# Side-chain changes in a minibinder against plant Enhancer of rudimentary homolog

The binder covered a largely β-strand surface of Enhancer of rudimentary homolog from Magnoliopsida, with exposed aliphatic and aromatic side chains bordered by charged ones. The starting design was a 64-residue minibinder that met this surface with its own strands. All structures and binding effects described here were computed, and none was measured.

Target sequence: MANNKHTIILMQPTPNRMTRTFMDYGSIGQAMEALCAMYEKKLRDVNPTVQNLTYDISDLFNFIDGLADLSALVYDYTIQAYLPCDRQWIKTKLHRHIRCLARDHGRLY

Starting binder sequence: MEIDEWVVYVPQGDRLLLIVLVRVRDGGRTRELYIFAKPDDTATVVEVLDDGRLRVYRVPFPRR

A model of the two together, with the target as the first chain:
């Protein structure tokens, strides 16, 4: 069986419920990459002249903690439904994702 | 007692997956129900309990 789990991100960026949105991805890794890309886009928008983006994992986590609501739904074949995953679970997966990117890219500067 | 509902339609090929998230806050206790509607007039419910346990069950989905 393929190990790609359909992953839905439920997000409310501000306290206003009208800002609720969702995104879905074919895997947990794709979802984590998308969350990183979202933060990186925010950094580029604020710092448009920076050639090489760098950030601490704690800065990413502060961005995540600043969202009014955030959760994930990850498909699980054994229950034929999505397992709800909270913000802390997402932060753990983001940490692992960034570590994997560093290993795979042979350390970028 | 506060109740929050979030209804999401997620495209799945040529179908729409309907997800209803219901959060109930009552005196500091929080319950979350995730309702995943199916084409056969049932839904799978995943309930998150106060102690973190998950209950998974199937219910009639009363859209008929």
């Amino acid at each position: 069986m393929a190990n790609n789990k359909h992953t839905i991100i439920l997000m409310q960026p501000t306290p206003n419920r009208m800002t609720r949105t969702f995104m879905d991805y074919g895997s947990i890794g794709q979802a984590m990459e998308a969350l990183c890309a979202m933060y990186e886009k925010k950094l580029r928008d604020v710092n448009p002249t920076v050639q090489n983006l760098t950030y601490d994992i704690s800065d990413l986590f502060n961005f995540i903690d600043g969202l009014a609501d955030l959760s994930a739904l990850v498909y699980d074949y054994t229950i034929q439904a999505y397992l709800p995953c909270d913000r802390q679970w997402i932060k753990t997966k983001l940490h692992r994702h960034i570590r994997c990117l560093a290993r795979d890219h042979g350390r970028l500067y | 007692m506060e109740i929050d509902e979030w209804v999401v339609y997620v495209p799945q090929g040529d179908r729409l997956l309907l997800i209803v998230l219901v959060r109930v806050r009552d005196g500091g206790r929080t319950r979350e129900l995730y309702i995943f509607a199916k084409p056969d007039d049932t839904a799978t419910v995943v309930e998150v309990l106060d102690d973190g346990r998950l209950r998974v069950y199937r219910v009639p989905f009363p859209r008929r």

Each candidate was made from, and compared with, the best design up to that point, called the parent.

## 1. W6Y

Trp6, in the binder's first strand, lay against target Leu10, Met11 and Arg20. With tyrosine there, the modelled interaction became weaker, and the parent was kept. Tyr6 still touched Arg20 and made a hydrogen bond to the backbone of target Thr21, but it lost Leu10 and Met11. The new bond apparently did not make up for the nonpolar surface that the larger indole had covered.

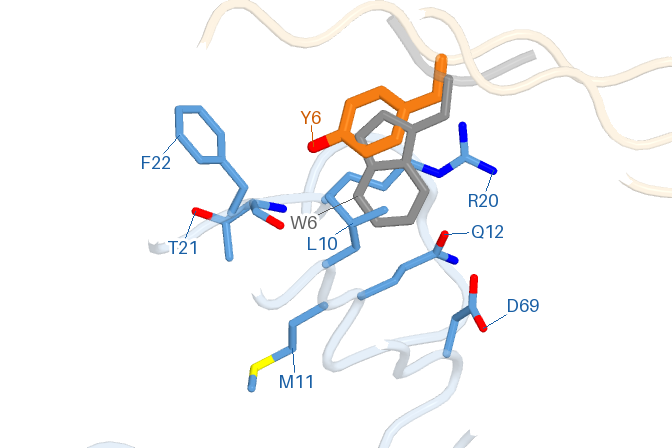
W6Y near target Leu10, Met11, Arg20 and Thr21, with the old side chain gray, the new one orange and target residues blue. In every panel, a dashed line is a polar contact in that particular model; the description keeps to bonds found in a majority of the models.

## 2. V8I

Binder Val8, on the same strand, rested on target Phe22. Isoleucine strengthened the modelled interaction, and this candidate became the parent. Binder Ile8 kept the contact, while Trp6 gained target Thr21 and lost Met11. The extra carbon probably filled the space beside the aromatic ring better while preserving the β-branching that suits a strand.

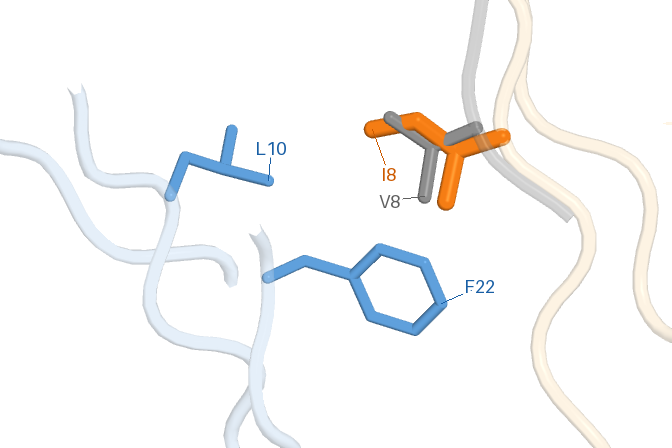
V8I beside target Leu10 and Phe22.

## 3. W6E

Binder Trp6, now touching target Leu10, Arg20 and Thr21, was changed to glutamate. The modelled interaction was far weaker, and the change was dropped. No reliable binding arrangement was predicted. Although glutamate could in principle pair with Arg20, this result and the tyrosine result both suggested a need for a broad, mostly nonpolar ring.

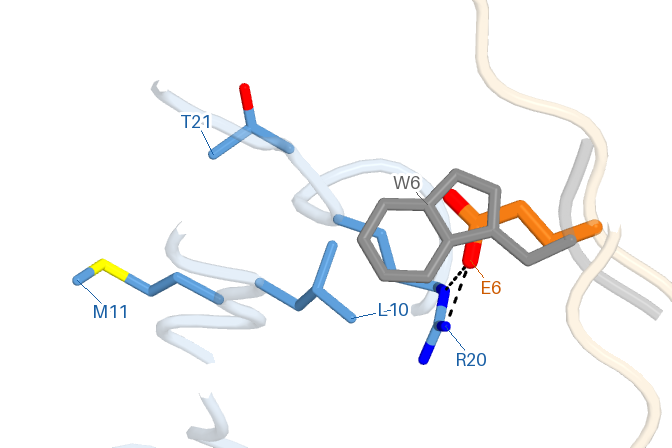
W6E with target Leu10, Met11, Arg20 and Thr21.

## 4. Q12G

Gln12, in the binder's first strand, formed a hydrogen bond with His6 in a target loop. Replacing it with glycine weakened the modelled interaction, so glutamine stayed. Gly12 made no consistent contact with the target. Loss of the hydrogen bond was a likely cause, and glycine may also have loosened the strand.

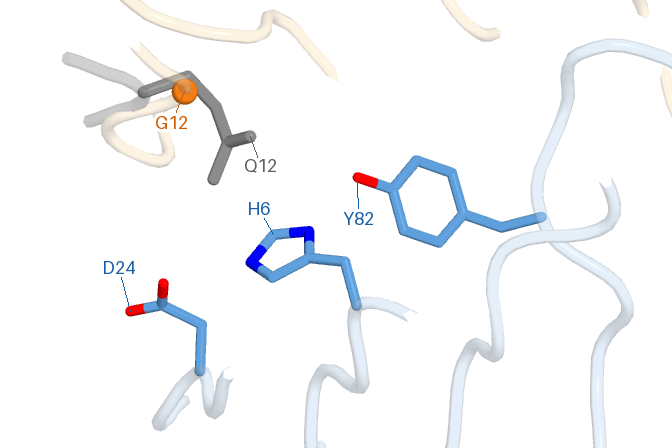
Q12G near target His6, Asp24 and Tyr82.

## 5. V46Y

Val46, in the binder's fourth strand, sat against target Pro84. Tyrosine made the modelled interaction much weaker and was not retained. The complex could not be predicted with confidence, leaving no contacts to interpret. A large ring may simply not have fitted where the compact valine met the proline.

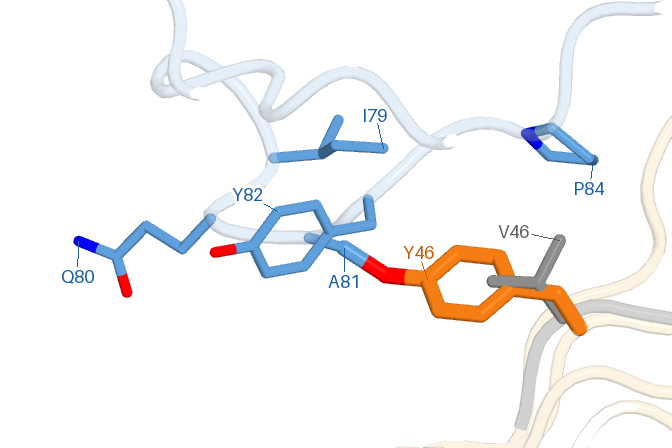
V46Y beside the target segment from Ile79 to Pro84.

## 6. I19V

In the binder's second strand, Ile19 packed against target Leu73. A weaker modelled interaction followed its change to valine, and the parent stood. Val19 only grazed Leu73, suggesting that the shorter side chain left a gap. Elsewhere, binder Phe36 and Thr44 lost target Ala81, binder Gln12 switched its hydrogen bond from target His6 to Tyr82, and binder Val10 gained target Ile8.

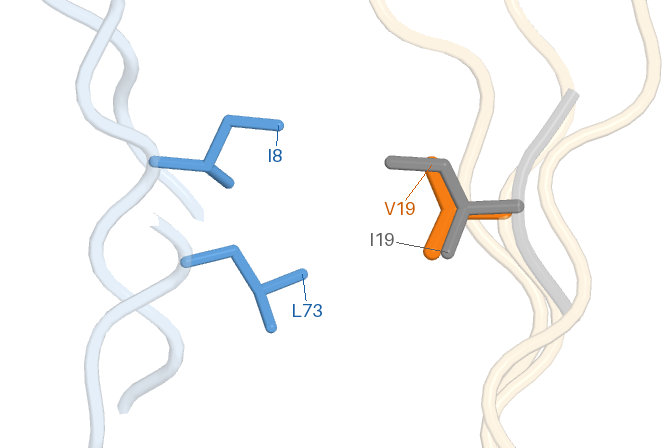
I19V with target Ile8 and Leu73.

## 7. V24I

Binder Val24, also in the second strand, had no stable contact with the target. With isoleucine, the modelled interaction grew stronger, and the change was carried forward. Ile24 made no lasting contact either, so the interface did not explain the gain. Better packing within the binder was one possibility.

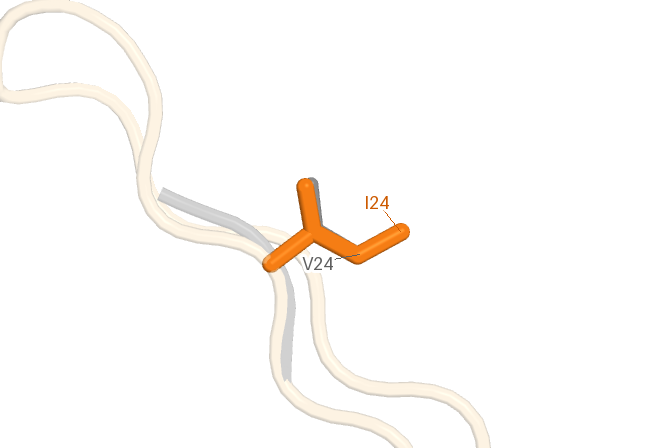
V24I, with no target residue close enough to be drawn.

## 8. V46M and L54F

Binder Val46 and Leu54, in the fourth and fifth strands, both touched target Pro84. Changing them to methionine and phenylalanine greatly weakened the modelled interaction, and neither change was kept. Both new residues still reached Pro84, but binder Phe36 and Thr44 lost target Ala81, and binder Lys38 lost its hydrogen bond to the backbone of target Gln80. The added bulk may have pushed the binder off this segment, although the two effects could not be separated.

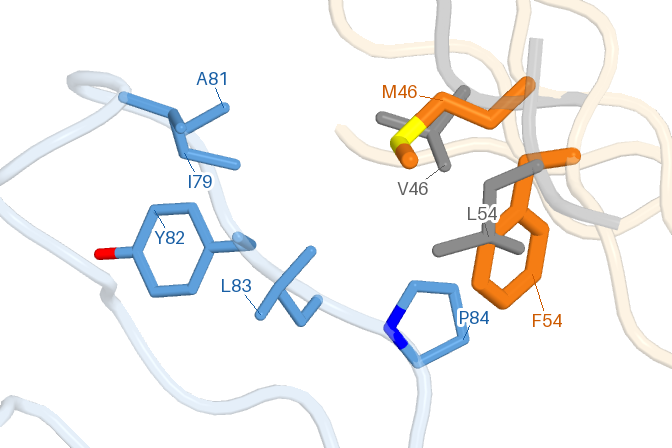
V46M and L54F near target Ile79, Ala81, Leu83 and Pro84.

## 9. R23N

Arg23, in the binder's second strand, formed a salt bridge with target Asp69. Asparagine left the modelled interaction essentially unchanged, and the parent was retained. Asn23 had no steady partner on the target. The bridge seemed to add little on balance, perhaps because the like charge of target Arg20, close by in the starting design, offset it.

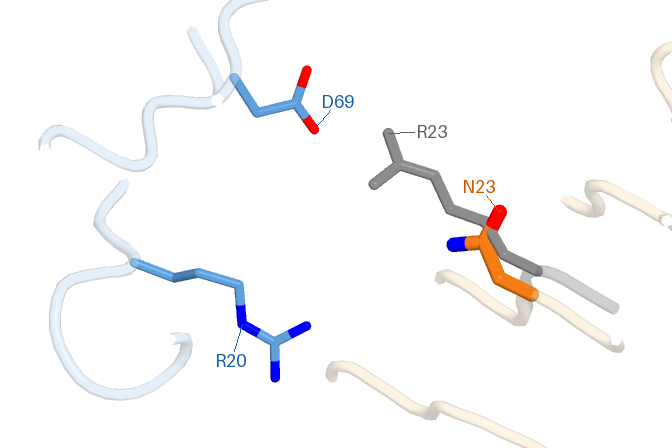
R23N near target Arg20 and Asp69.

## 10. K38Y

Lys38, in the binder's third strand, was hydrogen-bonded to the backbone of target Gln80. The modelled interaction weakened when tyrosine took its place, so lysine remained. Tyr38 also bonded to that backbone, and the contacts therefore did not account for the decline. A flexible, positively charged side chain may suit the site better than a rigid ring.

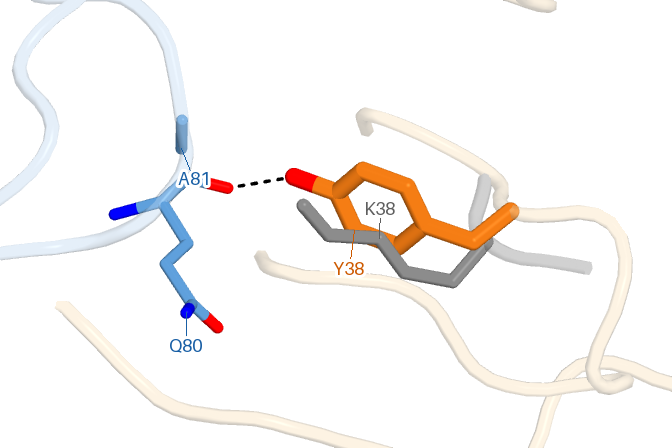
K38Y beside target Gln80 and Ala81.

## 11. E32T

Binder Glu32, in the third strand, made no persistent contact with the target. Its change to threonine gave a stronger modelled interaction and a new parent. Thr32 likewise had no regular partner on the target. Any explanation was indirect: threonine favors β-strands and may have steadied the binder's sheet.

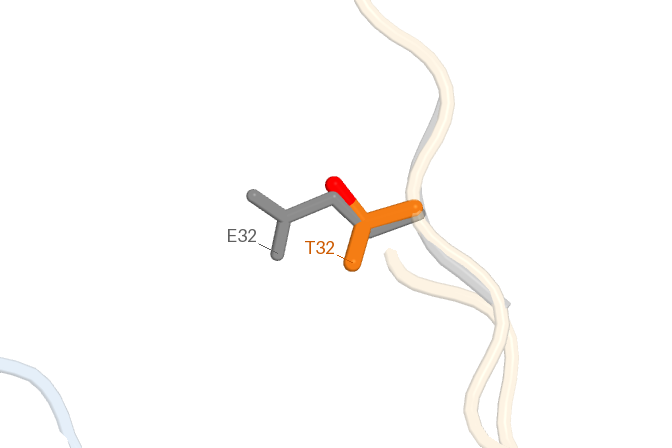
E32T, with no target residue near enough to be shown.

## 12. I8T

Binder Ile8, which rested on target Phe22, was changed to threonine. The modelled interaction became far weaker, and isoleucine was kept. Thr8 still touched Phe22, but binder Trp6 left target Thr21 and gained Met11, Gln12 and Asp69. Binder Asp4 also lost its packing against target Arg17, and binder Phe36 lost target Ala81. Threonine is shaped much like valine, so its hydroxyl was a likely liability, consistent with a site that prefers more hydrocarbon.

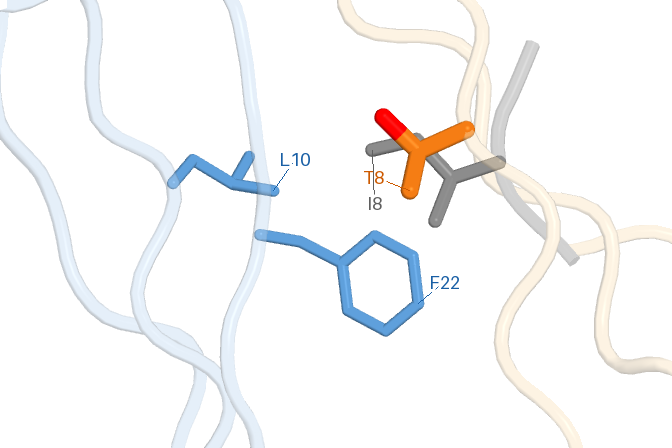
I8T beside target Leu10 and Phe22.

## 13. K38R

Binder Lys38, the partner of the target Gln80 backbone, was next changed to arginine. The modelled interaction stayed about the same, and the parent was not replaced. Arg38 also formed a hydrogen bond with Gln80. Unlike tyrosine, arginine preserved the flexibility and positive charge of lysine, which may explain why it was tolerated.

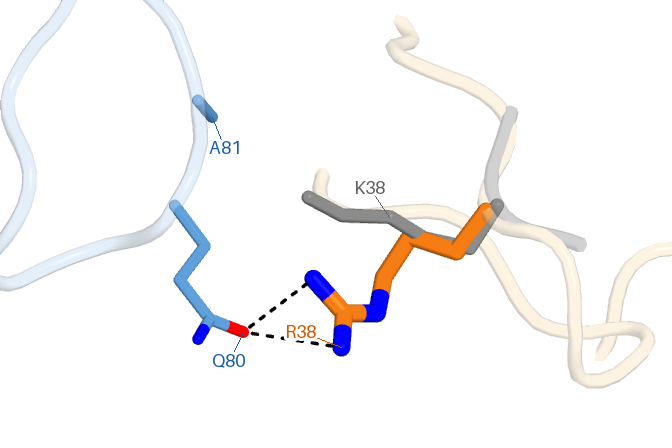
K38R beside target Gln80 and Ala81.

## 14. L18R and L54R

Binder Leu18, in the second strand, had no steady target contact, whereas binder Leu54 lay against target Pro84. Changing both to arginine strengthened the modelled interaction, and both were carried forward. Arg18 made no consistent contact. Arg54 packed against target Leu83 and bonded to the backbone of Pro84, and binder Val10 gained target Ile8. Arginine's long stem and hydrogen-bonding tip plausibly suited position 54, but neither change was tested alone.

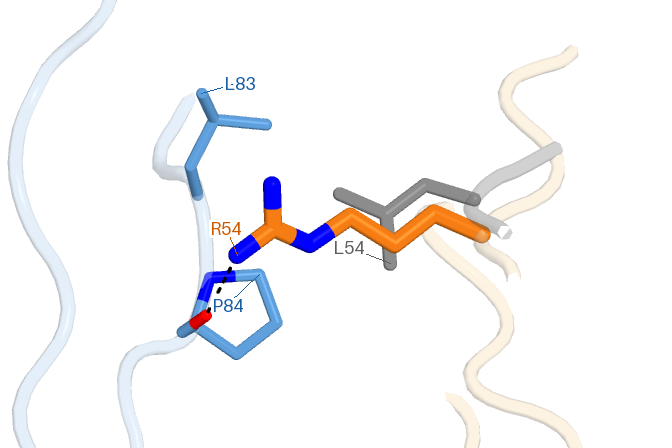
L54R beside target Leu83 and Pro84.

## 15. F36I

Phe36, in the binder's third strand, spanned target Leu73, Ala81 and Tyr82. With isoleucine the modelled interaction was much weaker, and the change was discarded. Ile36 reached only Tyr82, and binder Val56 lost target Ile79. Hydrophobicity alone seemed insufficient here, probably because the flat ring was needed to cover the patch.

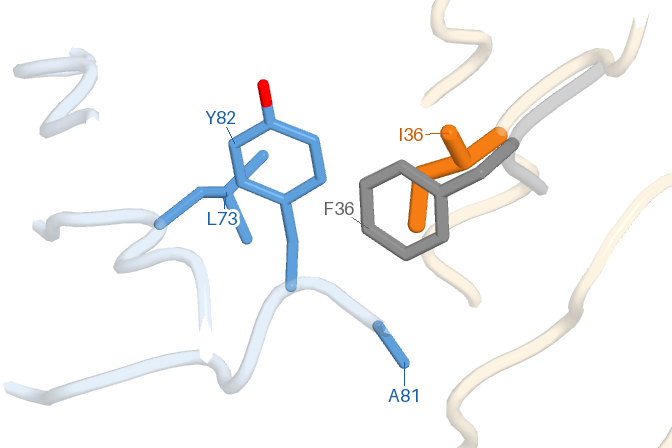
F36I with target Leu73, Ala81 and Tyr82.

## 16. Y34Q and R54L

Binder Tyr34, in the third strand, touched target Leu73 and Pro84, while binder Arg54 engaged target Leu83 and the Pro84 backbone. Glutamine at 34 together with a return to leucine at 54 sharply weakened the modelled interaction, so the parent stood. Gln34 kept only Pro84, and Leu54 merely brushed target Ile79 and Leu83. Binder Phe36 lost target Leu73 and binder Gln12 lost target His6, although binder Glu5 gained a backbone hydrogen bond to target Arg20. Uncovering Leu73 and losing the arginine's bond may both have contributed.

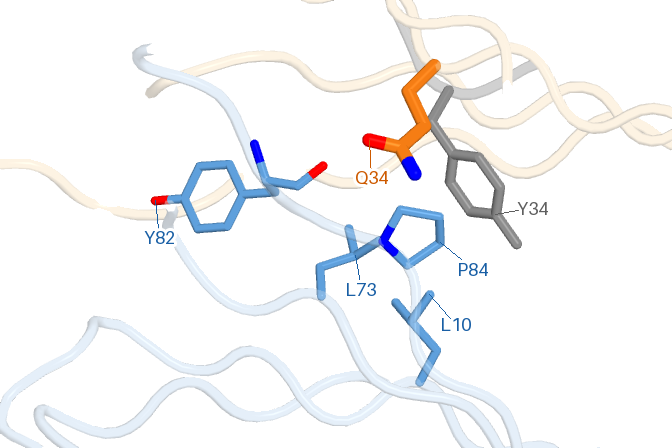
Y34Q with target Leu10, Leu73, Tyr82 and Pro84.

## 17. T44Q and V48Y

In the binder's fourth strand, Thr44 sat on target Ala81 and Val48 lightly touched target Pro84. Glutamine and tyrosine, respectively, left the modelled interaction far weaker, and neither was adopted. Tyr48 packed against Pro84, but Gln44 only skimmed target Gln80 and Ala81. Binder Phe36, Lys38 and Val46 lost their contacts with Ala81, the Gln80 backbone and Pro84, respectively. Either larger side chain could have disturbed the close fit.

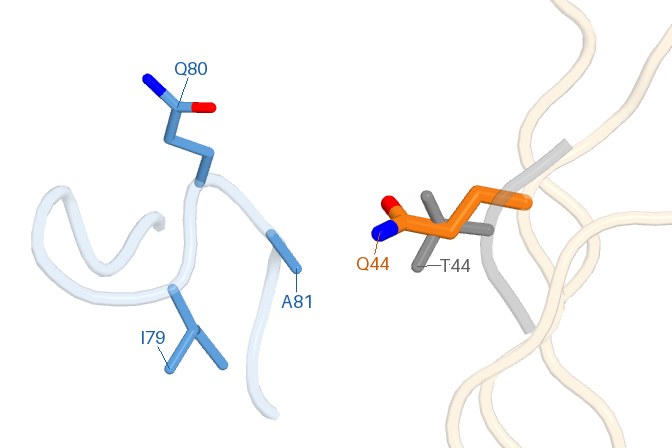
T44Q near target Ile79, Gln80 and Ala81.

## The final design

The best design was candidate 14, which carried V8I, L18R, V24I, E32T and L54R. Its modelled interaction was far stronger than that of the starting design, and its interface was predicted with confidence.

Final binder sequence: MEIDEWVIYVPQGDRLLRIVLVRIRDGGRTRTLYIFAKPDDTATVVEVLDDGRRRVYRVPFPRR

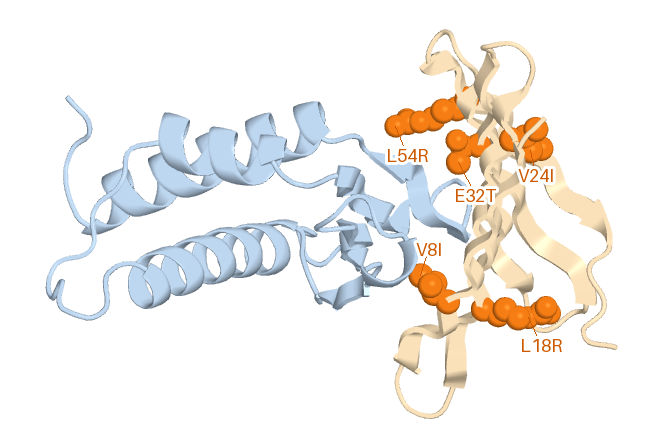
The final complex, with the target pale blue, the binder pale orange and side chains that differ from the start as orange spheres.

## What the predictions favor at this surface

The predictions favor well-fitted nonpolar side chains across the target's strands. In the binder, these were tryptophan at 6 over target Leu10, Arg20 and Thr21, isoleucine at 8 on Phe22, isoleucine at 19 on Leu73, and phenylalanine at 36 across Leu73, Ala81 and Tyr82. Tyrosine at 34 also covered Leu73 and Pro84, though it was changed only as part of a pair.

Around this core, they favor binder glutamine at 12 for target His6, lysine or arginine at 38 for Gln80 and, less certainly, arginine at 54 for Leu83 and the Pro84 backbone. The salt bridge to target Asp69 appeared dispensable, while those from binder Glu2 and Asp4 to the target's arginines went untested. Isoleucine at binder position 24 and threonine at 32 were favored without steady target contact.

The predictions argue against smaller or more polar replacements in the core, and against added bulk in the binder's fourth strand, where compact Thr44 and Val46 fitted against target Ala81 and Pro84.